The target is a DUF3224 domain-containing protein from Pseudomonas, and the binder is a nanobody, a single antibody domain of 116 residues. The effects of all the mutations described here were read from the interface score of a structure prediction model. Structures and outcomes alike are therefore computed, not measured, and whether any of these designs really binds is unknown.

Target sequence: MSITSQKPKNKSTVAIQYLKGEVHHEDFTAKVFSIELINGKWRMFGSKIDAGGTTYKIQLDIPETYKKGVYKLQDHPGIAITYSTTHLEDPLLKYVGQGLLDLIEVDADNRHVSGGLAGGITKEDGDGRVFTVDFLFSFG

Starting nanobody sequence: QVQLVESGGGLVQPRGSLRLSCAASGFVIHFATISWYRQAPGKEREMVSTIKLMRGSTNYSDSVKGRFTISRDNAKNTVYLHMNSLKPEDTAVYYCNAEYFNDDPWGQGTQVTVSS

Backbone model:
């Protein structure tokens, strides 16, 4: 094959944290990141604050026993997505989603988890409206 | 474990049409960038078309603009190259390639031959 892998690969050994994509058809690029192991689950979130002071947060909860693989979230109830916001005039909204997770790397020793997630989430105790999520993530 | 398999190549008359398939396994194409390349005998491999699946954006080389269309079927984890108005100079082995995190797999290629 005459074509080499010419696209630059990130040569840094430092993990680059990100959570970026779309939430309900709007761009979402997190600026603040967290990953913790809590009660046997990786709890990860990415958040941002808009110009009006509203905090937007996407949280992933993934049992530590899950390894690299592709998962239908509806078949794996231990895997959860929460989308929440804070407004002066609105309640905090939390969503539990269904969809597809492609879990690319789970490195417990270095607390590094990465992958992609796409699907729909519905507000717990809400009217059944579906909010779409579509993002890549890397924590740790 | 990540793999791409091309299919749909063959012999076609000038001004004919053909659809190539790039089927992925071991990863979800939605999160990838998929590109078609081609290599004619004695020539270097060249980019034909690319699609960034999350954003849906597409790009085409000048030699195929207006004649080729790249599309996807997420349910089948497959990307297609729709080739119309084919010319003898489109004769080549067509390869698909994915950019997917740290993996950049290539398919084995499928031969397209355009002859009068």
């Amino acid at each position: 094959m005459s074509i080499t892998s010419q696209k630059p690969k990130n040569k840094s050994t430092v993990a680059i944290q990100y959570l970026k994509g779309e939430v309900h058809h709007e761009d979402f690029t997190a600026k603040v990141f967290s990953i913790e192991l809590i009660n046997g689950k990786w709890r990860m979130f990415g958040s941002k604050i808009d110009a009006g002071g509203t905090t937007y947060k996407i949280q992933l909860d993934i049992p530590e026993t899950y390894k690299k693989g592709v998962y239908k979230l509806q078949d794996h109830p231990g895997i959860a997505i929460t989308y929440s916001t804070t407004h002066l005039e609105d309640p905090l909204l939390k969503y539990v989603g269904q969809g597809l997770l492609d879990l690319i790397e789970v490195d417990a020793d270095n607390r590094h988890v990465s992958g992609g997630l796409a699907g729909g989430i519905t507000k717990e105790d809400g009217d059944g409206r579906v909010f779409t999520v579509d993002f890549l993530f890397s924590f740790g | 474990q990540v793999q791409l398999v091309e299919s749909g190549g063959g012999l076609v008359q000038p001004r004919g049409s053909l659809r190539l398939s790039c089927a992925a396994s071991g990863f979800v194409i939605h999160f990838a960038t998929i590109s078609w390349y081609r290599q004619a005998p004695g020539k270097e491999r060249e980019m034909v078309s690319t699609i960034k699946l999350m954003r849906g954006s597409t790009n085409y080389s000048d030699s195929v603009k207006g004649r080729f269309t790249i599309s996807r079927d997420n349910a089948k984890n497959t990307v297609y190259l729709h080739m119309n108005s084919l010319k003898p100079e489109d004769t080549a082995v067509y390869y698909c390639n994915a950019e997917y995190f740290n993996d950049d797999p290539w398919g084995q290629g499928t031969q397209v031959t355009v002859s009068s």

Residues are numbered sequentially along each chain as shown, so the nanobody numbers do not follow an antibody numbering scheme.

In the starting model, the nanobody sits against a patch made mostly of target strands. The patch mixes apolar side chains, such as Ile104, Leu117, Phe135 and Leu136, with two acidic ones, Asp102 and Asp134. Nearby target loops contribute Lys7, Glu22 and Asp27.

All three binding loops of the nanobody take part. In CDR1, Phe31 lies against target residues Asp102, Gly116, Leu117, Ala118 and Leu136. Its neighbor His30 hydrogen-bonds to Asp134, and the backbone of Val28 hydrogen-bonds to Asp102. In CDR2, Met54 rests on Asp134, Phe135 and Leu136. In CDR3, Tyr100 hydrogen-bonds to Asp102 and touches Ile104, while Phe101 contacts Ile104, Gly115 and Leu136. From the framework, Trp106 meets the target's Met1.

Each trial below changes one or two nanobody residues in the best design so far, called the parent. A change is carried forward only if the new design is predicted to be better than its parent.

## Trial 1: leucine 53 to serine, methionine 54 to leucine

The parent here is the starting design, and both mutations fall in CDR2. Against the target, the double variant is predicted to perform better than the parent, so it becomes the new parent.

Leu53 has no steady contact with the target, and the serine that replaces it only grazes Leu136. At position 54, leucine keeps the same three target neighbors that methionine had: Asp134, Phe135 and Leu136. Elsewhere, the nanobody's Tyr37 now touches the target's Ser5, and its Asn97 hydrogen-bonds to Lys7. One plausible reason for the gain is that serine removes an exposed greasy side chain that had no partner. Because the two mutations came together, though, neither can claim the credit.

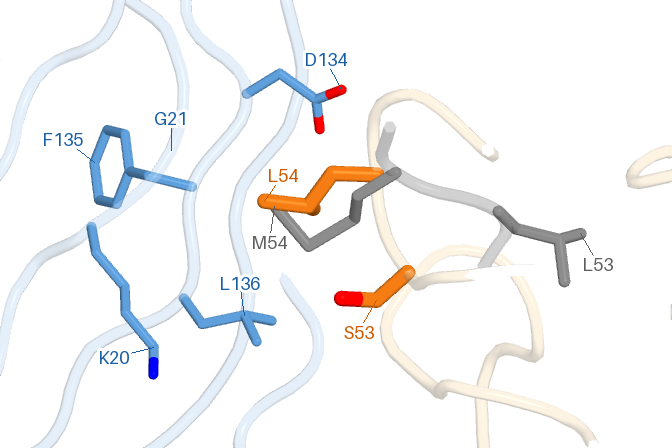
Leucine 53 to serine and methionine 54 to leucine, with the old side chains in gray, the new ones in orange and target residues Lys20, Gly21, Asp134, Phe135 and Leu136 in blue. Each close-up shows one of several predicted models, with close polar atoms joined by dashes; a bond that most other predictions lack is treated as absent in the text.

## Trial 2: asparagine 97 to aspartate, glutamate 99 to tyrosine

Both mutations are in CDR3. The interface with the target is predicted to be less stable after them, so the parent stays as it was.

In the parent, Asn97 hydrogen-bonds to the target's Lys7 and Glu99 lies against the same lysine. Neither replacement holds a steady contact. The whole pose also shifts, and the nanobody's Phe101 loses Gly115 and Leu136. The negative charge of Glu99 suits a lysine, and tyrosine cannot offer it, which may be part of the cost. The new aspartate at 97 does carry a negative charge, yet it does not engage Lys7 in this pose. The trial cannot separate the two mutations.

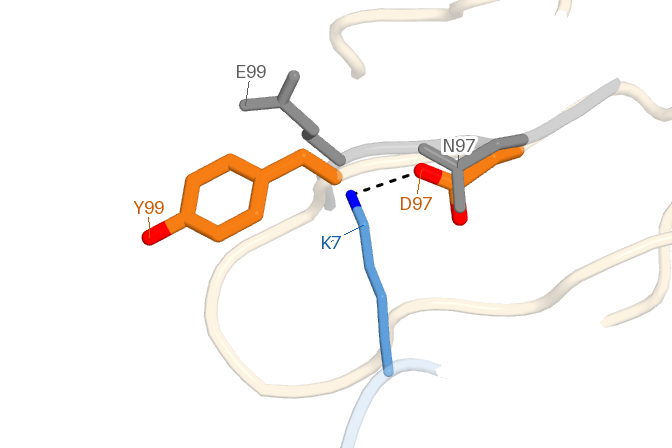
Asparagine 97 to aspartate and glutamate 99 to tyrosine, shown near the target's Lys7.

## Trial 3: tyrosine 100 to phenylalanine

This CDR3 mutation removes a single hydroxyl group and keeps the aromatic ring. The complex between the target and this variant is predicted to bind about as tightly as the parent, which is retained.

Tyr100 hydrogen-bonds to the target's Asp102 and packs against Ile104. Phenylalanine keeps only the contact with Ile104. Tyr37 also lets go of Ser5. The likely inference is that the hydrogen bond to Asp102 adds little here, and that the ring is enough to hold the position.

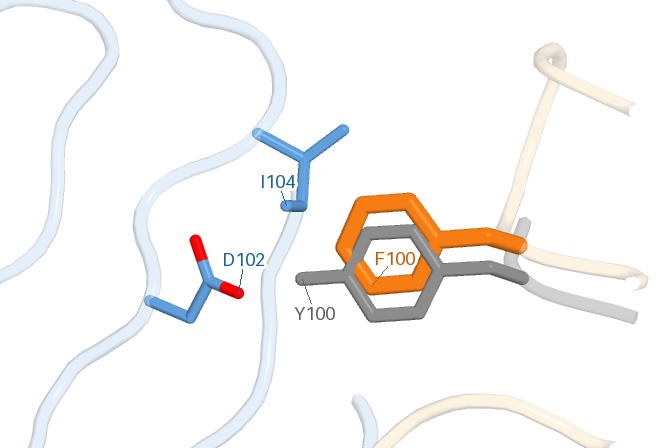
Tyrosine 100 to phenylalanine, with the target's Asp102 and Ile104.

## Trial 4: phenylalanine 31 to glutamine

Position 31 is in CDR1, at the middle of the apolar patch. Carrying this mutation, the nanobody is predicted to form a far weaker interaction with the target than the parent does, and the parent stands.

In the parent, Phe31 touches five target residues: Asp102, Gly116, Leu117, Ala118 and Leu136. With glutamine, the model no longer settles on a reliable arrangement, so no replacement contacts can be read. Glutamine is polar and has no ring, which probably makes it a poor substitute beside leucines and an alanine.

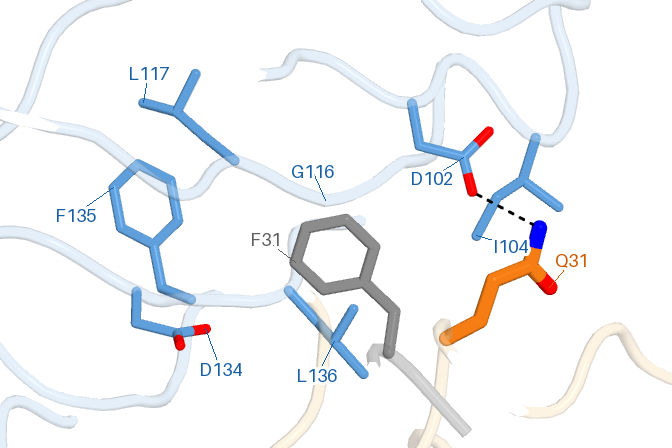
Phenylalanine 31 to glutamine, with target residues Asp102, Ile104, Gly116, Leu117, Asp134, Phe135 and Leu136.

## Trial 5: phenylalanine 27 to tryptophan

Position 27 lies at the start of CDR1, on the edge of the interface. Modeling suggests that the nanobody roughly retains its affinity for the target with this mutation, and the parent does not change.

Phe27 makes only a glancing contact with the target's Asp102, and the larger tryptophan does the same. The contact between Tyr37 and Ser5 disappears, with no visible penalty. A side chain that touches so little probably has little to gain from extra aromatic surface.

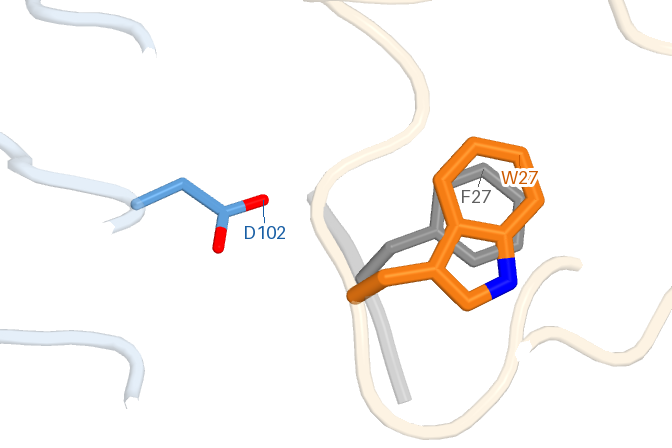
Phenylalanine 27 to tryptophan, with the target's Asp102.

## Trial 6: leucine 54 to methionine, serine 57 to threonine

Both positions are in CDR2, and the first mutation restores the residue of the starting design. Against the target, the variant is predicted to perform on par with the parent, which is kept.

Methionine 54 rests on Asp134, Phe135 and Leu136, just as leucine does. Position 57 has no steady contact with the target before or after the change. The hydrogen bond from Asn97 to Lys7 is lost. Leucine and methionine are both flexible, apolar and of similar size, so they may well be interchangeable here. The caveat is that threonine 57 came along and could hide a small difference.

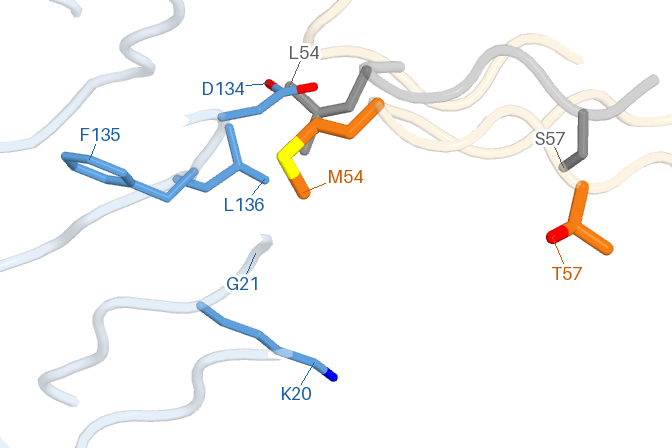
Leucine 54 to methionine and serine 57 to threonine, with target residues Lys20, Gly21, Asp134, Phe135 and Leu136.

## Trial 7: phenylalanine 27 to proline

This mutation returns to the edge position at the start of CDR1. The interface with the target is predicted to be far less stable after it, and the parent is unchanged.

The parent's Phe27 barely reaches Asp102, so the lost side-chain contact cannot account for a drop this large. No trustworthy pose emerges with proline. Proline restricts the backbone, so the likelier explanation is that it disturbs the shape of CDR1, the loop that also carries Val28, His30 and Phe31.

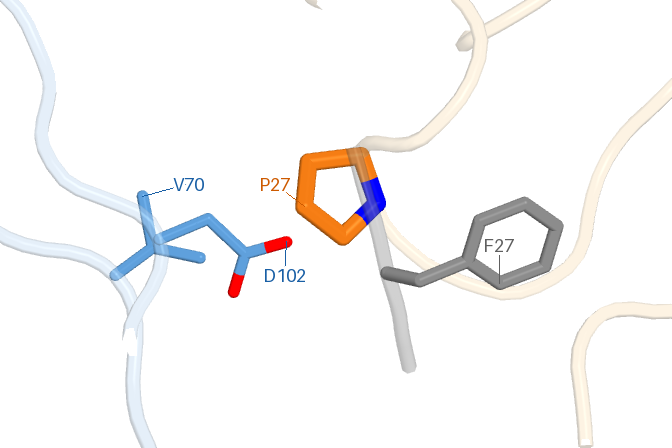
Phenylalanine 27 to proline, with the target's Val70 and Asp102.

## Trial 8: leucine 54 to proline, tyrosine 100 to isoleucine

One mutation is in CDR2 and the other in CDR3. The complex between the target and this double variant is predicted to bind far less tightly than the parent, so the parent remains.

Leu54 gives up its place on Asp134, Phe135 and Leu136, and Tyr100 its hydrogen bond to Asp102 and its packing on Ile104. The model offers no dependable arrangement for either replacement. A rigid proline in CDR2 is a reasonable suspect, but isoleucine also removes the aromatic ring at 100, and this trial cannot divide the blame.

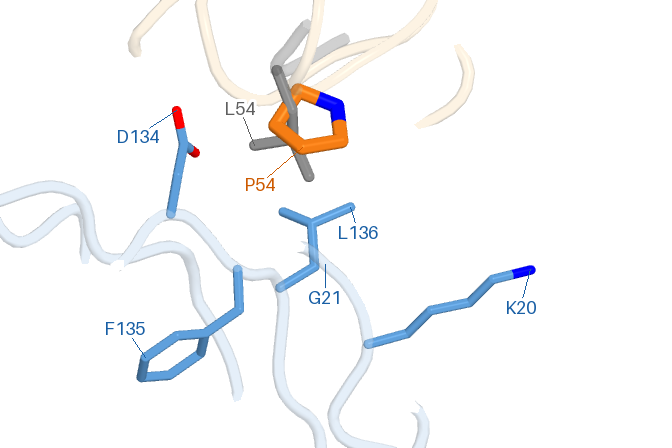
Leucine 54 to proline, with target residues Lys20, Gly21, Asp134, Phe135 and Leu136.

## Trial 9: asparagine 102 to aspartate, aspartate 104 to asparagine

These two CDR3 mutations move a negative charge from one position to the other. Carrying them, the nanobody is predicted to form an interaction with the target that about matches the parent's, and the parent holds its place.

Asp104 forms a salt bridge with the target's Lys7 in the parent, and asparagine makes no steady contact there. The new Asp102 of the nanobody sits close to the target's Glu105, where like charges should repel. The pose shifts, and Asn97 and Glu99 also lose Lys7. On paper this looks unfavorable, and the contacts do not explain why the prediction hardly moves.

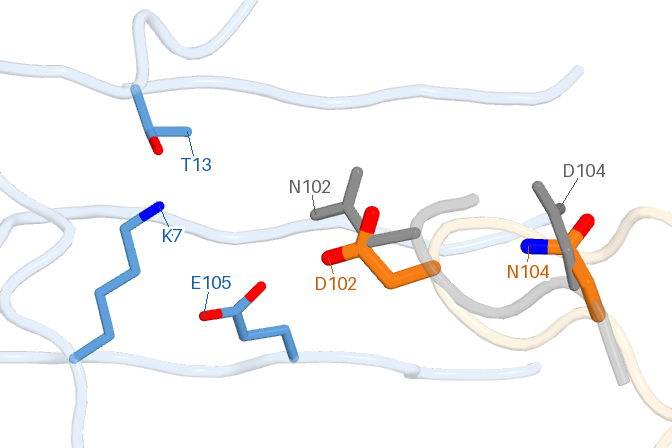
Asparagine 102 to aspartate and aspartate 104 to asparagine, with target residues Lys7, Thr13 and Glu105.

## Trial 10: phenylalanine 101 to tyrosine, aspartate 104 to glutamine

Both mutations are again in CDR3. Modeling suggests that the nanobody keeps roughly the same affinity for the target, so the parent carries on.

Phe101 packs on Ile104, Ser114, Gly115 and Leu136 of the target, while tyrosine keeps only Ile104. Glutamine 104 loses the salt bridge with Lys7. The pose shifts, Val28 gives up its contacts with Asp102, and Tyr100 now packs on that same aspartate. That new contact may offset some of the losses, but the balance is hard to read from contacts alone.

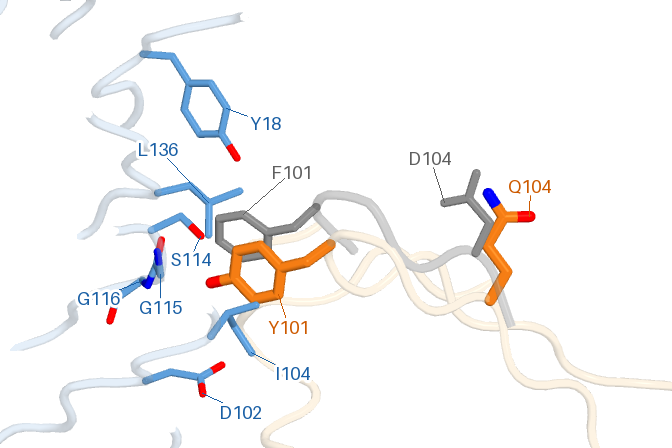
Phenylalanine 101 to tyrosine and aspartate 104 to glutamine, with target residues Tyr18, Asp102, Ile104, Ser114, Gly115, Gly116 and Leu136.

## Trial 11: phenylalanine 31 to alanine, arginine 55 to lysine

The first mutation is in CDR1 and the second in CDR2. Against the target, the variant is predicted to perform far worse than the parent, which is kept.

Alanine is apolar but far too small to cover the five target residues that Phe31 touches. Arg55 forms salt bridges with the target's Glu22 and Asp27, and lysine would at least preserve the positive charge. The model finds no reliable pose, so neither new side chain can be placed. The lost bulk at 31 is a likely contributor, though the pair was not tested apart.

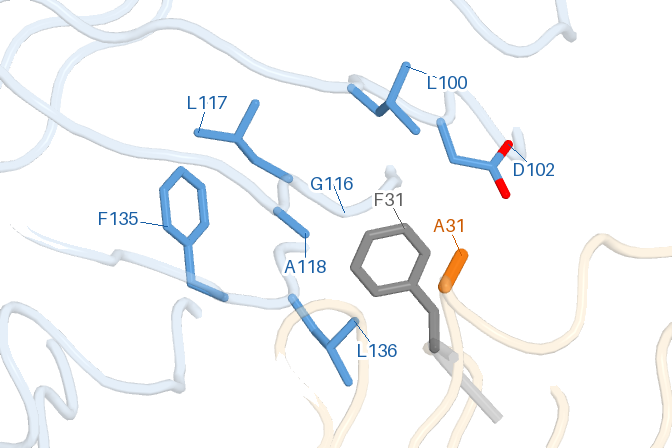
Phenylalanine 31 to alanine, with target residues Leu100, Asp102, Gly116, Leu117, Ala118, Phe135 and Leu136.

## Trial 12: phenylalanine 27 to tryptophan, phenylalanine 31 to glycine

Both mutations are in CDR1. The interface with the target is predicted to be far less stable with them, and the parent is retained.

Here an earlier trial helps. Tryptophan 27 alone left the prediction about where it was, so the damage most likely comes from glycine 31, or from the two together. Glycine has no side chain to fill the space beside Gly116, Leu117, Ala118 and Leu136, and no confident arrangement survives.

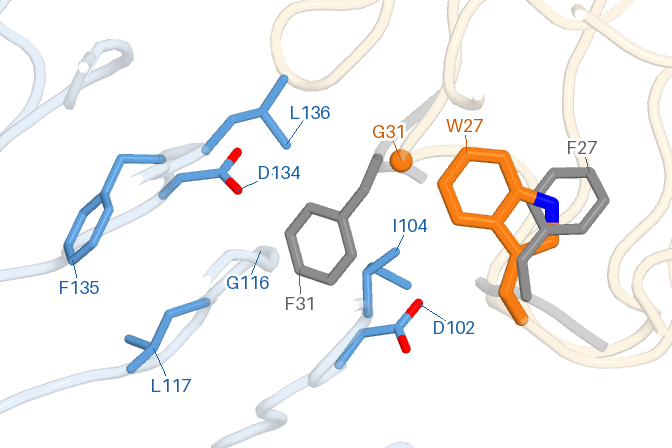
Phenylalanine 27 to tryptophan and phenylalanine 31 to glycine, laid onto the earlier design's pose, with target residues Asp102, Ile104, Gly116, Leu117, Asp134, Phe135 and Leu136.

## Trial 13: phenylalanine 27 to methionine

This is a single mutation at the edge of CDR1. The complex between the target and this variant is predicted to bind more tightly than the parent, and the variant becomes the new parent.

The contacts do not explain the gain. Methionine 27 has no steady contact with the target, not even the light touch on Asp102 that phenylalanine had. The backbone hydrogen bond from Val28 to Asp102 is lost, as are Tyr37's contact with Ser5 and Phe101's with Ser114. An effect within the nanobody loop itself is possible, but nothing here demonstrates it.

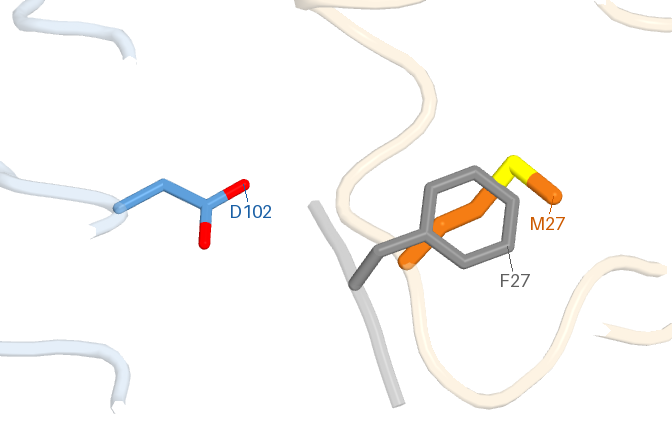
Phenylalanine 27 to methionine, with the target's Asp102.

## Trial 14: arginine 55 to tyrosine

This CDR2 mutation is tested in the parent that carries methionine 27. With it, the nanobody is predicted to interact more weakly with the target than the parent does, and the parent stays.

Arg55 makes salt bridges with Glu22 and Asp27 on the target's loops. Tyrosine only brushes Glu22 and Asp134, and the pose shifts. The natural inference is charge: two acidic residues favor a positive partner, and tyrosine is neutral.

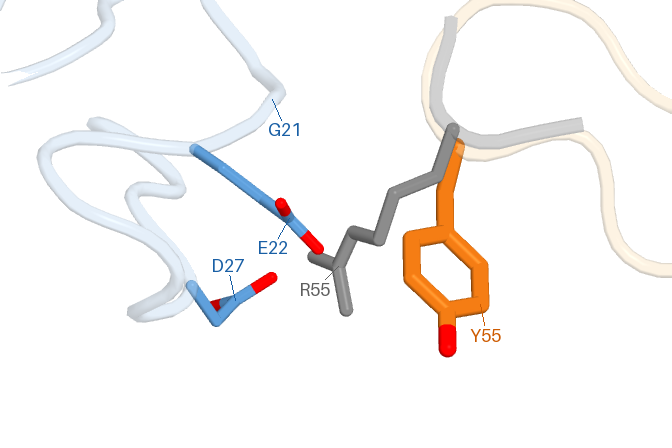
Arginine 55 to tyrosine, with target residues Gly21, Glu22 and Asp27.

## Trial 15: phenylalanine 31 to methionine

Methionine is apolar and fairly large, so it probes whether position 31 needs more than greasy bulk. Modeling suggests that the nanobody loses much of its affinity for the target, and the parent is unchanged.

The contacts of Phe31 with Asp102, Gly116, Leu117, Ala118 and Leu136 have no readable successor, since the pose is not reliable. Methionine lacks a flat aromatic ring, which is probably what this spot misses.

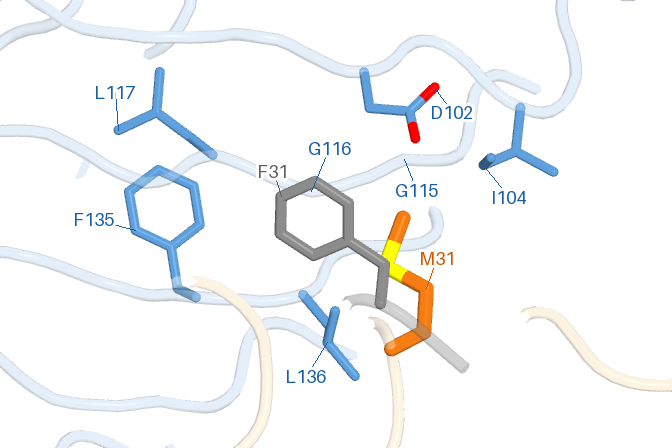
Phenylalanine 31 to methionine, with target residues Asp102, Ile104, Gly115, Gly116, Leu117, Phe135 and Leu136.

## Trial 16: phenylalanine 31 to tyrosine

Tyrosine keeps the ring and adds one hydroxyl group. Against the target, this variant is predicted to perform far worse than the parent, which stands.

Once more, the model gives no dependable pose to replace the five contacts of Phe31. Since the ring is preserved, the likely problem is the hydroxyl, which is polar and takes up extra room in a largely apolar setting.

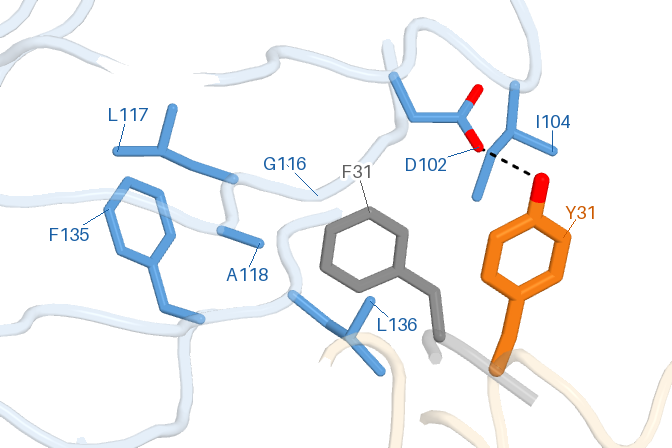
Phenylalanine 31 to tyrosine, with target residues Asp102, Ile104, Gly116, Leu117, Ala118, Phe135 and Leu136.

## Trial 17: phenylalanine 101 to tyrosine

This is the same addition of a hydroxyl, now in CDR3 and without a companion mutation. The interface with the target is predicted to be about as stable as before, so the parent is kept.

Tyrosine 101 keeps the packing on Ile104, Gly115 and Leu136 and adds contact with Asp102. Its side chain also hydrogen-bonds to Asp102 and to the backbone of Gly116. These extra bonds bring no clear predicted gain, perhaps because burying a polar hydroxyl has a cost of its own.

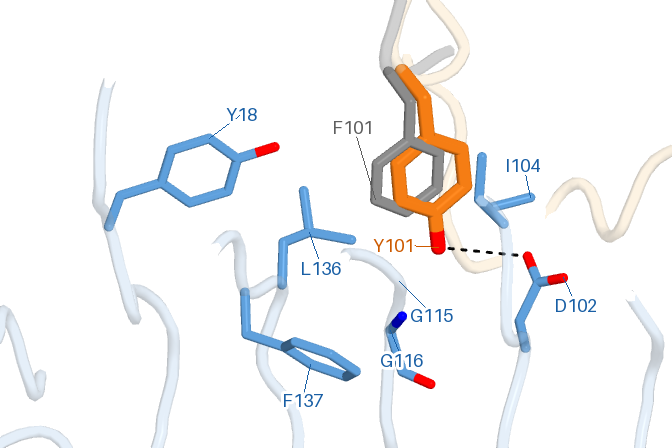
Phenylalanine 101 to tyrosine, with target residues Tyr18, Asp102, Ile104, Gly115, Gly116, Leu136 and Phe137.

## The final design

The best design is the parent from trial 13. It differs from the start by three mutations: leucine 53 to serine, methionine 54 to leucine and phenylalanine 27 to methionine. It is predicted to be far better than the starting design, although its modeled interface earns only moderate confidence.

Final nanobody sequence: QVQLVESGGGLVQPRGSLRLSCAASGMVIHFATISWYRQAPGKEREMVSTIKSLRGSTNYSDSVKGRFTISRDNAKNTVYLHMNSLKPEDTAVYYCNAEYFNDDPWGQGTQVTVSS

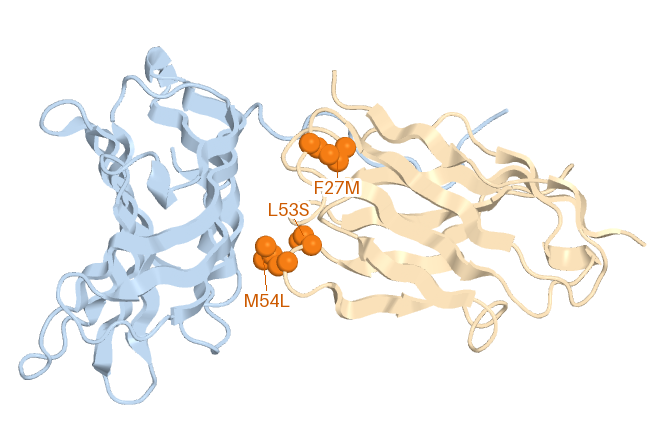
The whole final complex, with the target in pale blue, the nanobody in pale orange and the side chains that differ from the start as orange spheres.

## What this target wants from a binder

The predictions favor one residue above all, phenylalanine at position 31. It fits against Gly116, Leu117, Ala118 and Leu136 of the target, beside Asp102. Glutamine, methionine and tyrosine each fail badly there alone, and alanine and glycine fail in pairs. The spot seems to need a side chain that is both aromatic and free of polar groups.

Position 54 suits a flexible apolar side chain, leucine or methionine, over Asp134, Phe135 and Leu136. Position 55 favors arginine, facing Glu22 and Asp27. Tyrosine is predicted to be worse there, and lysine was tried only alongside a damaging change at 31, so it remains open.

CDR3 is more forgiving. Position 100 accepts tyrosine or phenylalanine, and so does position 101, which suggests that aromatic packing matters more than an added hydrogen bond. Near Lys7, losing the salt bridge from Asp104 goes unpunished in two paired trials, while changing Asn97 and Glu99 together is predicted to hurt.

Position 27 barely meets the target, yet it matters: methionine is favored, tryptophan is neutral and proline is very harmful. Proline is best avoided there, and is suspect at 54, where it was tried only with a second change.

A final caution is that counting contacts misleads. Tyr37 loses its touch on Ser5 in designs predicted to be better, equal and worse, and the gain at position 27 comes with fewer contacts, not more.